# Mutating a nanobody against a SARP family activator

The target is a DNA-binding transcriptional activator of the SARP family, from Actinomycetes. Its site is mostly helical, with adjoining loops, and mixes hydrophobic and charged side chains.

Target sequence: MDHAPDRLRFAVLGPVRAWRAGTELDLGTRQQRAVLVALLLRRGCPVSADELIDGVWGEEPPRTALGAVRTYVSRLRHLLEPAKVDRRSRTVLVSIGDGYALRTGRDATDLDLFERLLGQARTARMAGDLDVACRAVQQALRLWRGEPMVDIPGPFAAGRRLAMSERGRSAMELRIELDLAAGRYDEAGAELFALVAEYPLRERLTELLMVALYSAGRQAEALAAYTRTRRVLDDRLGIDPGPRLRDLHRRILTADCETLMTTVDGMVR

Starting nanobody: EVQLVESGGGLVQTGDSLRLSCAASGSINDGYSMAWFRQAPGKQRELVARVSSGGSTEYADFAKVRFTISRDTAKQTVYLQMSSLRPEDTAVYYCAVFIGFLIYWGQGTQVTVSS

Predicted starting complex, target first:
């Protein structure tokens, strides 16, 4: 459905950005944006001034931290409230008790939309609509413009960045799993060669590559992919491949093919 | 939307050099990596070289001595200088950009090395 003309939109799956009715807002300094994300990712829950200070500076805030937070909140309020500026009409960045809450509509952030699209993909997969599921995951992944909240300081953003990045990687793997479940082995294999090069320590990608290659009748190349990843793991970390990757290698060597598709579904734990 | 256009391919003789270029259109934030891949007929795509967002480079074993990857960030362009070309280098060469968790591919440029 169409959005209201004054609707706010936020990007956090890359550089932090915001728009009102399609017009980009100047969000100011990195610390001001750190306050914004701490409020935004609490999804409307009140955040105390002390929590904001902890999120931006951690254990060693400056003596001026409380004043800085108040200044950043004031500036953000000016940017985010609608042009009709009656104090009683403030509905976006409100004071609640000794803290603040940022109120936005459904799917106001790219993160919210990302999670909703993944939910749609899961529903489509359960219904057997693999192409619909794959398109939904692809749409979700297109929302990512790089490292989440890049250049945003403080322990709150750092912790959320790690969690969000893992969710993004899981979605990337899901898209490939859906391609393989749909029988698109050559297409997935071509992409997996590039993904393994970019993420050489993620054994799951090598597992998927081996399944794609074996399923396309390319057993020798599947075994070579295992050997390359074993060498990278040893060279960089001094470790052997984990049990799941070793078991897949053994099954391909012995032509024990009956269970390979369970690796695609993520049912092999 | 990011689109990639490769150029510089063609038919050359063994021992010749070629310089491939790949220009990205559209706005790309900093923090992306770019790479060259190649695909010979009947084979899977393989990494030739990549340059990270920080400028570090990585090469496949067959490319380490003979090929050089470089990037012009201002032009959003990556180059592959290929020297001492051999018939086994014959392939379609593809540019790739990694943004977030997706790979964007060019259409490819053919390199054919005759003996």
């Amino acid at each position: 459905m169409d959005h209201a003309p004054d609707r706010l939109r936020f990007a956090v799956l890359g550089p932090v950005r915001a728009w009102r009715a399609g017009t980009e807002l100047d969000l100011g300094t990195r610390q001001q944006r750190a306050v914004l994300v701490a409020l935004l990712l609490r999804r409307g829950c009140p955040v105390s001034a002390d929590e904001l200070i902890d999120g931006v500076w951690g254990e060693e805030p400056p003596r001026t931290a409380l004043g800085a937070v108040r200044t950043y909140v004031s500036r953000l309020r000016h940017l985010l409230e609608p042009a009709k500026v009656d104090r009683r009409s403030r509905t976006v960045l409100v004071s609640i008790g000794d803290g603040y809450a940022l109120r936005t509509g459904r799917d106001a952030t790219d993160l919210d939309l990302f999670e909703r699209l993944l939910g749609q993909a899961r529903t489509a997969r359960m219904a057997g609509d693999l192409d619909v599921a794959c398109r939904a995951v692809q749409q979700a992944l297109r929302l990512w413009r790089g490292e989440p909240m890049v250049d945003i300081p403080g322990p709150f953003a750092a912790g959320r960045r790690l969690a969000m990045s893992e969710r993004g990687r899981s979605a990337m793997e899901l898209r490939i799993e859906l391609d393989l479940a749909a029988g698109r082995y050559d297409e997935a294999g071509a992409e997996l060669f590039a993904l393994v090069a970019e993420y050489p320590l993620r054994e799951r990608l090598t597992e998927l590559l081996m399944v794609a290659l074996y399923s396309a009748g390319r057993q020798a190349e599947a075994l070579a992919a295992y050997t390359r990843t074993r060498r990278v793991l040893d060279d960089r970390l001094g470790i052997d491949p984990g049990p799941r990757l070793r078991d897949l290698h053994r099954r391909i060597l012995t032509a024990d093919c009956e269970t390979l598709m369970t690796t695609v579904d993520g049912m092999v734990r | 939307e990011v689109q990639l256009v490769e150029s510089g391919g063609g038919l050359v003789q063994t021992g010749d050099s070629l310089r491939l270029s790949c220009a990205a259109s559209g706005s790309i934030n900093d923090g992306y990596s770019m790479a060259w891949f190649r695909q010979a007929p009947g084979k899977q795509r393989e990494l030739v070289a990549r340059v990270s967002s920080g400028g570090s480079t990585e090469y496949a074993d067959f490319a380490k001595v003979r090929f050089t990857i470089s990037r012009d960030t201002a032009k959003q362009t990556v180059y592959l200088q290929m020297s001492s070309l051999r018939p086994e280098d014959t392939a379609v060469y593809y540019c790739a950009v990694f943004i977030g968790f997706l790979i964007y591919w060019g259409q490819g440029t053919q390199v054919t090395v005759s003996s």

All structures and binding outcomes here come from computed predictions, not measurements. Numbering is sequential along each chain, rather than by an antibody scheme. Every mutation is in the nanobody, and each trial is built on and compared with the running best.

Trial 1. N29G+L102W changes Asn29 in CDR1, which rests on target Pro15, and Leu102 in CDR3, which lies against target Leu141 and Arg142. The pair is predicted to destabilize the complex severely and is dropped. Gly29 makes little contact, Trp102 moves to target Trp144 and Gly168, and binder Ile99 and Phe101 lose contacts. The bulky indole may disturb the loop, though neither mutation is isolated.

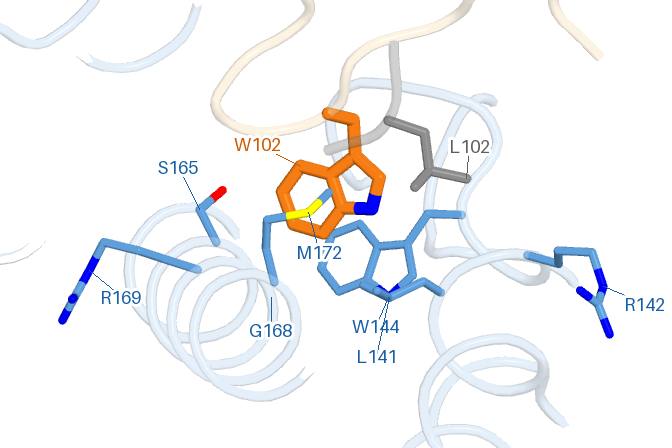
L102W near target Leu141, Arg142, Trp144 and Gly168, with the old side chain gray, the new one orange and target residues blue. Throughout, dashed lines are the polar contacts of just the one model drawn; the text goes by what most predictions agree on, which may be fewer bonds.

Trial 2. S27G+Y104E replaces Ser27 in CDR1, which grazes target Arg145, and Tyr104 in CDR3, which grazes target Arg142 and Arg145. Predicted binding is essentially unchanged, and the starting design stays. Neither replacement keeps a steady contact, so both positions seem peripheral.

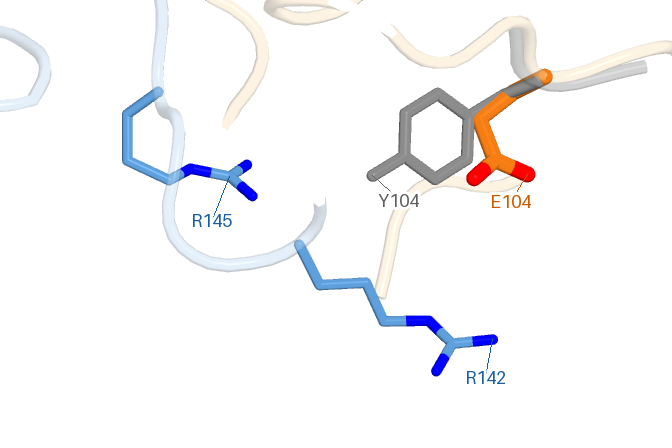
Y104E beside target Arg142 and Arg145.

Trial 3. F101V shrinks a CDR3 residue nestled among target Leu141, Trp144, Ser165, Gly168, Arg169 and Met172. The variant ranks far worse and is discarded. It cannot be placed reliably on the target, which suggests that the ring is an anchor and valine is too small to replace it.

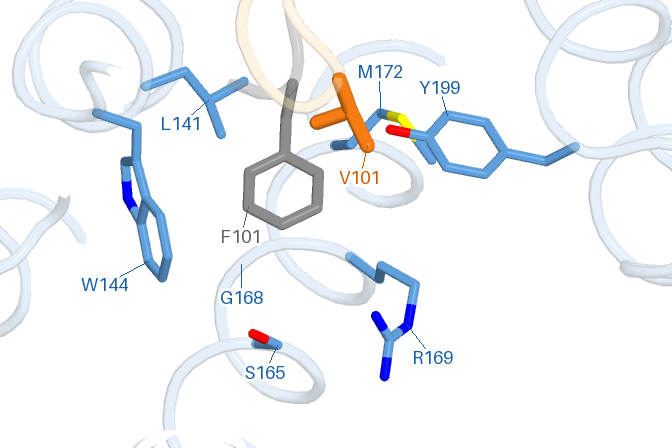
F101V laid onto the earlier pose, among target Leu141, Trp144, Arg169 and Met172.

Trial 4. G100N+F101Y adds a hydroxyl to that ring and a side chain to Gly100, which only brushes target Trp144, Gly146 and Tyr199. Predicted binding is improved, making this the running best. Asn100 hydrogen-bonds to the backbone of target Trp144 and Gly146, while Tyr101 keeps the pocket and bonds to the backbone of target Ser165. Either or both may help by satisfying exposed backbone groups.

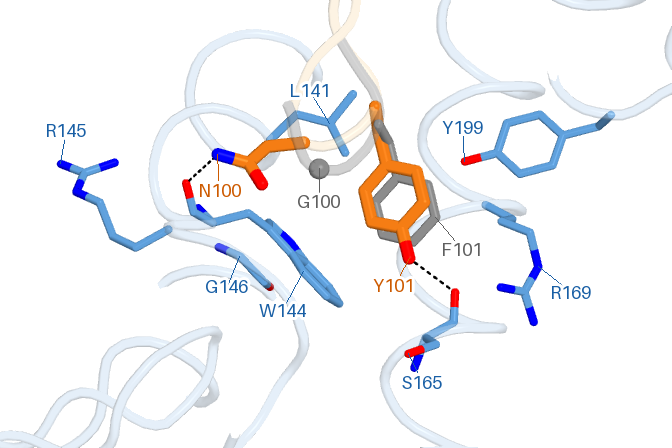
G100N+F101Y with target Trp144, Arg145, Gly146 and Ser165.

Trial 5. I103S alters a CDR3 isoleucine lying against target Glu191 and Leu195. The mutation is predicted to stabilize the complex and is carried forward. Ser103 hydrogen-bonds to target Glu191, whose carboxylate probably prefers a small hydroxyl-bearing neighbor to a hydrocarbon. In CDR2, binder Ser53 also gains a bond to target Glu198, while binder Ser33 loses one.

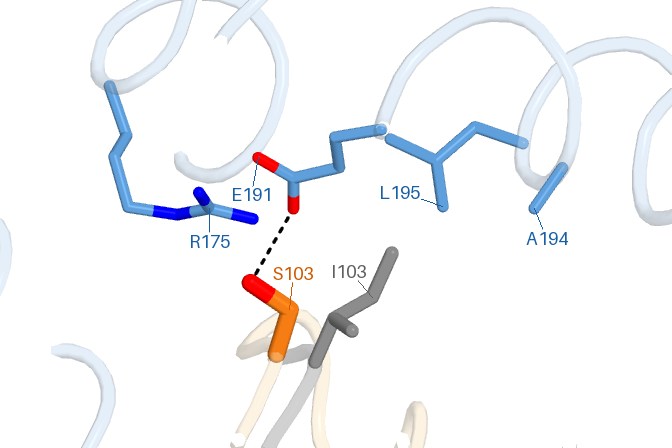
I103S near target Arg175, Glu191 and Leu195.

Trial 6. R50K+Y101W changes Arg50 in CDR2, which touches target Ala197 and forms a salt bridge with target Glu198, along with the pocket-filling Tyr101. This variant is predicted to bind much more weakly and is set aside. Lys50 keeps the salt bridge, but the nanobody shifts, Trp101 retains only target Arg169, and binder Asn100 loses its backbone bonds. The indole may be too large for the pocket.

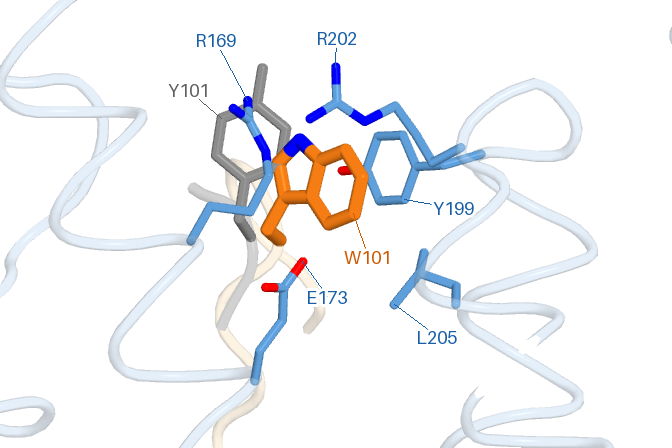
Y101W with the old binder laid onto the new pose, near target Arg169, Glu173 and Tyr199.

Trial 7. Y101I replaces only the tyrosine, which fills the pocket and bonds to target Ser165 and, through its own backbone, Arg175. The change is predicted to be very damaging, so tyrosine stays. Ile101 still touches much of the pocket but loses target Leu141 and both bonds, and binder Asn100 lets go of target Trp144. Hydrophobicity alone appears insufficient without a flat ring.

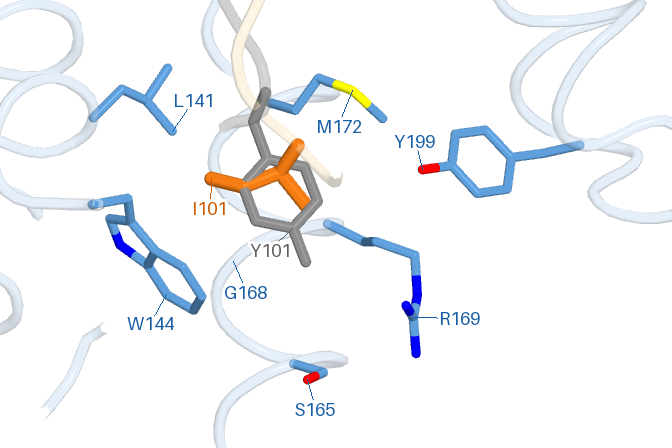
Y101I among target Leu141, Trp144, Ser165 and Met172.

Trial 8. S33G+S103L changes Ser33 in CDR1, in marginal contact with target Glu198, and Ser103, bonded to target Glu191. Predicted binding is sharply reduced, and neither is kept. Gly33 has no steady contact, and Leu103 touches the glutamate without bonding to it. That fits the preference seen in trial 5, although the glycine may also contribute.

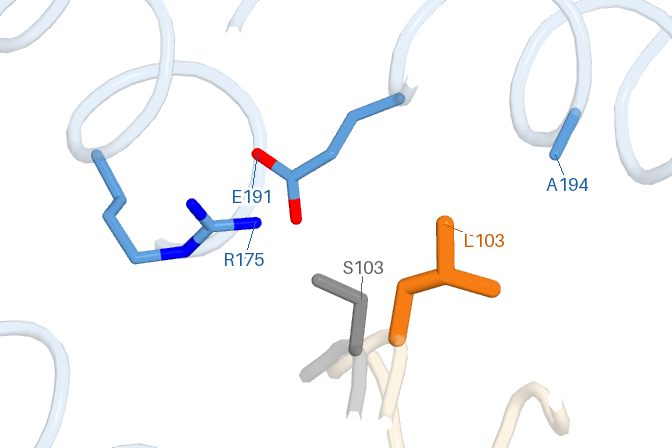
S103L near target Arg175, Glu191 and Ala194.

Trial 9. F98R+Y101G replaces two CDR3 rings: Phe98, against target Glu191 and Ala194, and Tyr101 in the pocket. The design ranks far worse and is dropped. No dependable binding arrangement emerges. Emptying the pocket could suffice to explain this, so little is learned about Arg98.

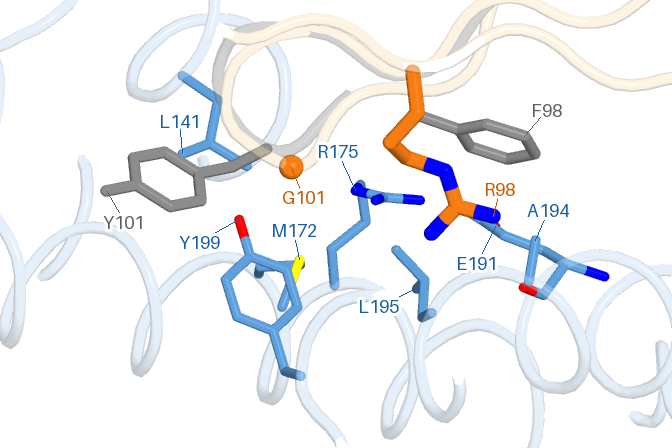
F98R+Y101G laid onto the earlier pose, with target Leu141, Met172, Glu191 and Ala194.

Trial 10. F98M+Y101H revisits the same rings and contacts with a flexible chain and an imidazole. These mutations are predicted to destabilize the complex greatly and are not retained. The placement is again uncertain. Histidine may be too small and polar for the pocket, but Met98 could share the blame.

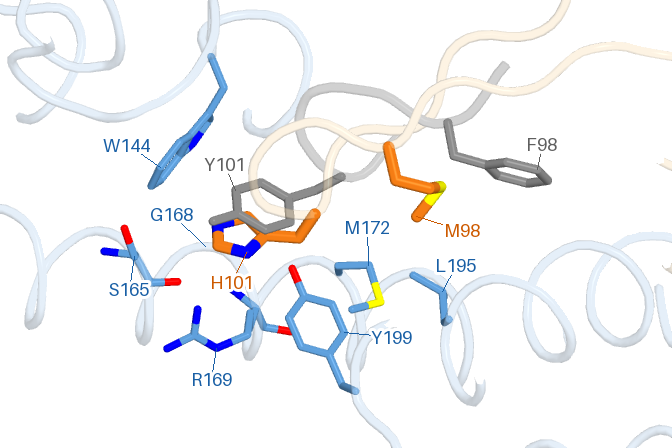
F98M+Y101H with target Trp144, Arg169, Met172 and Leu195.

Trial 11. R50F+L102M changes Arg50, the salt-bridge partner of target Glu198, and Leu102, now against target Leu141, Arg142 and Arg175. The variant is predicted to bind more tightly and becomes the running best. Phe50 covers target Ala194, Ala197 and Glu198, Met102 touches just Leu141 on the target, and framework Leu47 gains target Phe193. Covering the alanine-rich helix face plausibly outweighs the lost salt bridge, though the credit cannot be divided.

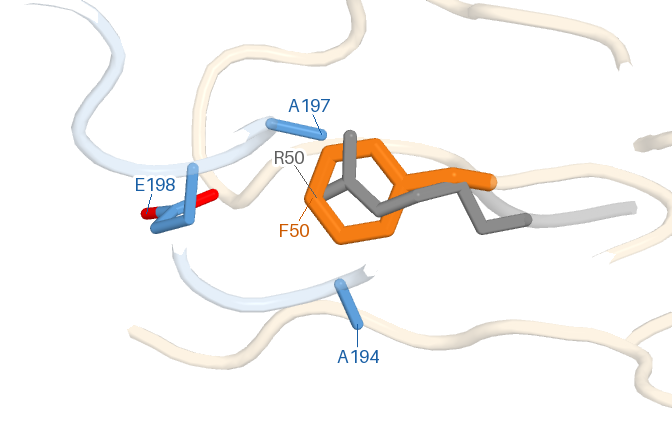
R50F beside target Ala194, Ala197 and Glu198.

Trial 12. F98L+Y101N substitutes Phe98, still against target Glu191 and Ala194, and the pocket's Tyr101. Predicted binding is greatly reduced, so both rings stay. Leu98 moves to target Leu195 and Glu198. Asn101 bonds to the backbone of target Gly168 but abandons target Leu141 and Trp144, suggesting that a hydrogen bond cannot make up for lost packing.

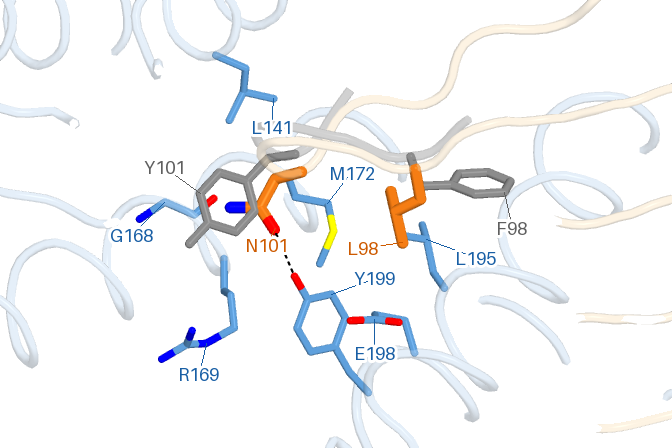
F98L+Y101N with target Leu141, Gly168, Met172, Leu195 and Glu198.

Trial 13. N100S+Y101L replaces Asn100, bonded to the backbone of target Trp144 and Gly146, and the neighboring pocket tyrosine. The combination is predicted to be highly damaging and is discarded. Ser100 only skims the target, apparently too short to keep those bonds. Leu101 touches the same pocket walls but loses the bonds to target Ser165 and Arg175, so both mutations may be costly.

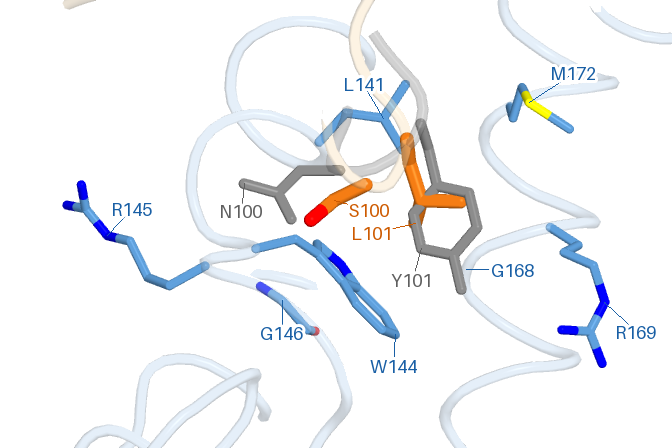
N100S+Y101L with target Leu141, Trp144, Gly146 and Met172.

Trial 14. E58V+N100V changes Glu58 in CDR2, which grazes target Ala197, and the backbone-binding Asn100. It ranks far worse, leaving the running best in place. Val58 has no steady contact, while Val100 touches target Trp144 but lacks a polar side chain. Losing the asparagine's hydrogen bonds is the likelier cause.

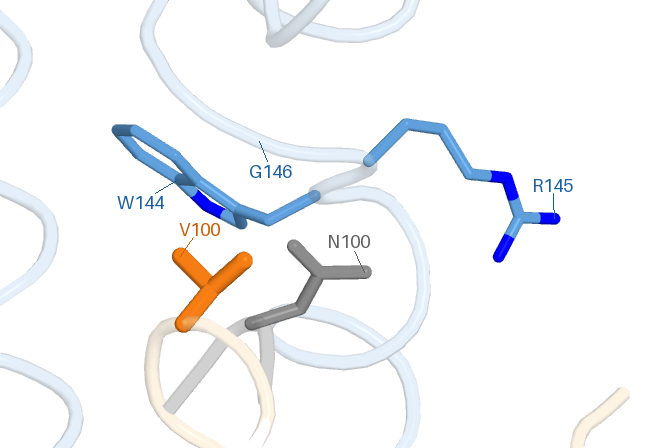
N100V beside target Trp144, Arg145 and Gly146.

Trial 15. S53I+Y101F removes two hydroxyls: Ser53's, bonded to target Glu198, and Tyr101's, near the backbone of target Ser165. The pair is predicted to be tolerated but brings no clear gain and is not adopted. Ile53 rests on the glutamate and keeps its backbone bond to it. Phe101 preserves the pocket packing and the bond to target Arg175, suggesting that the ring matters more than its hydroxyl.

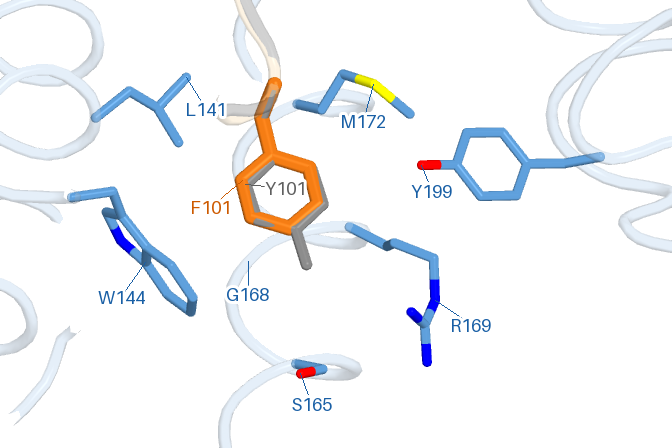
Y101F among target Leu141, Trp144, Ser165 and Met172.

Trial 16. N29Q lengthens Asn29 in CDR1, now in faint contact with target Arg145. Predicted binding is about the same, and asparagine stays. Gln29 reaches the backbone of target Arg145 with a hydrogen bond, but the contacts do not explain why this brings no benefit.

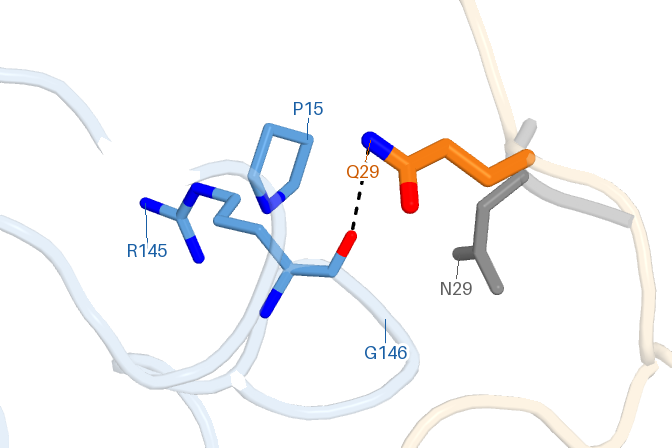
N29Q near target Pro15, Arg145 and Gly146.

The overall best is the design from trial 11, carrying R50F+G100N+F101Y+L102M+I103S. It ranks far better than the start, and its interface is predicted with confidence.

Final nanobody: EVQLVESGGGLVQTGDSLRLSCAASGSINDGYSMAWFRQAPGKQRELVAFVSSGGSTEYADFAKVRFTISRDTAKQTVYLQMSSLRPEDTAVYYCAVFINYMSYWGQGTQVTVSS

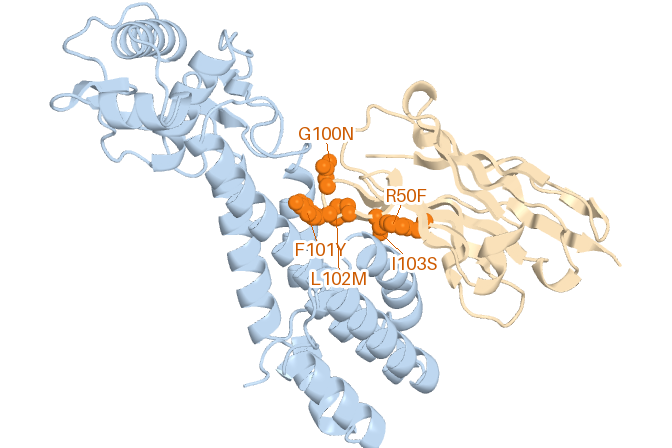
The final complex, with the target pale blue, the binder pale orange and side chains that differ from the start as orange spheres.

The predictions favor an interface centered on CDR3. Binder position 101 needs a six-membered aromatic ring, tyrosine or phenylalanine, in the pocket lined by target Leu141, Trp144, Gly168, Arg169 and Met172. Beside it, binder Asn100 suits the backbone of target Trp144 and Gly146, and a small hydrogen-bond donor, serine, is favored at binder 103 against target Glu191.

Binder Phe50 over the target's helical alanines and Met102 against target Leu141 are favored as a pair. Binder Phe98 is worth keeping, though it was never changed alone. Framework Phe37, Leu47 and Trp105 add contacts around target Ala190 to Phe193.

The predictions argue against aliphatic, small polar or oversized side chains at binder 101, against losing the amide at 100, and against branched hydrocarbons at 103. Tryptophan at 102 is also suspect, while the mutations tried at binder 27 and 104, and glutamine at 29, offer no predicted gain.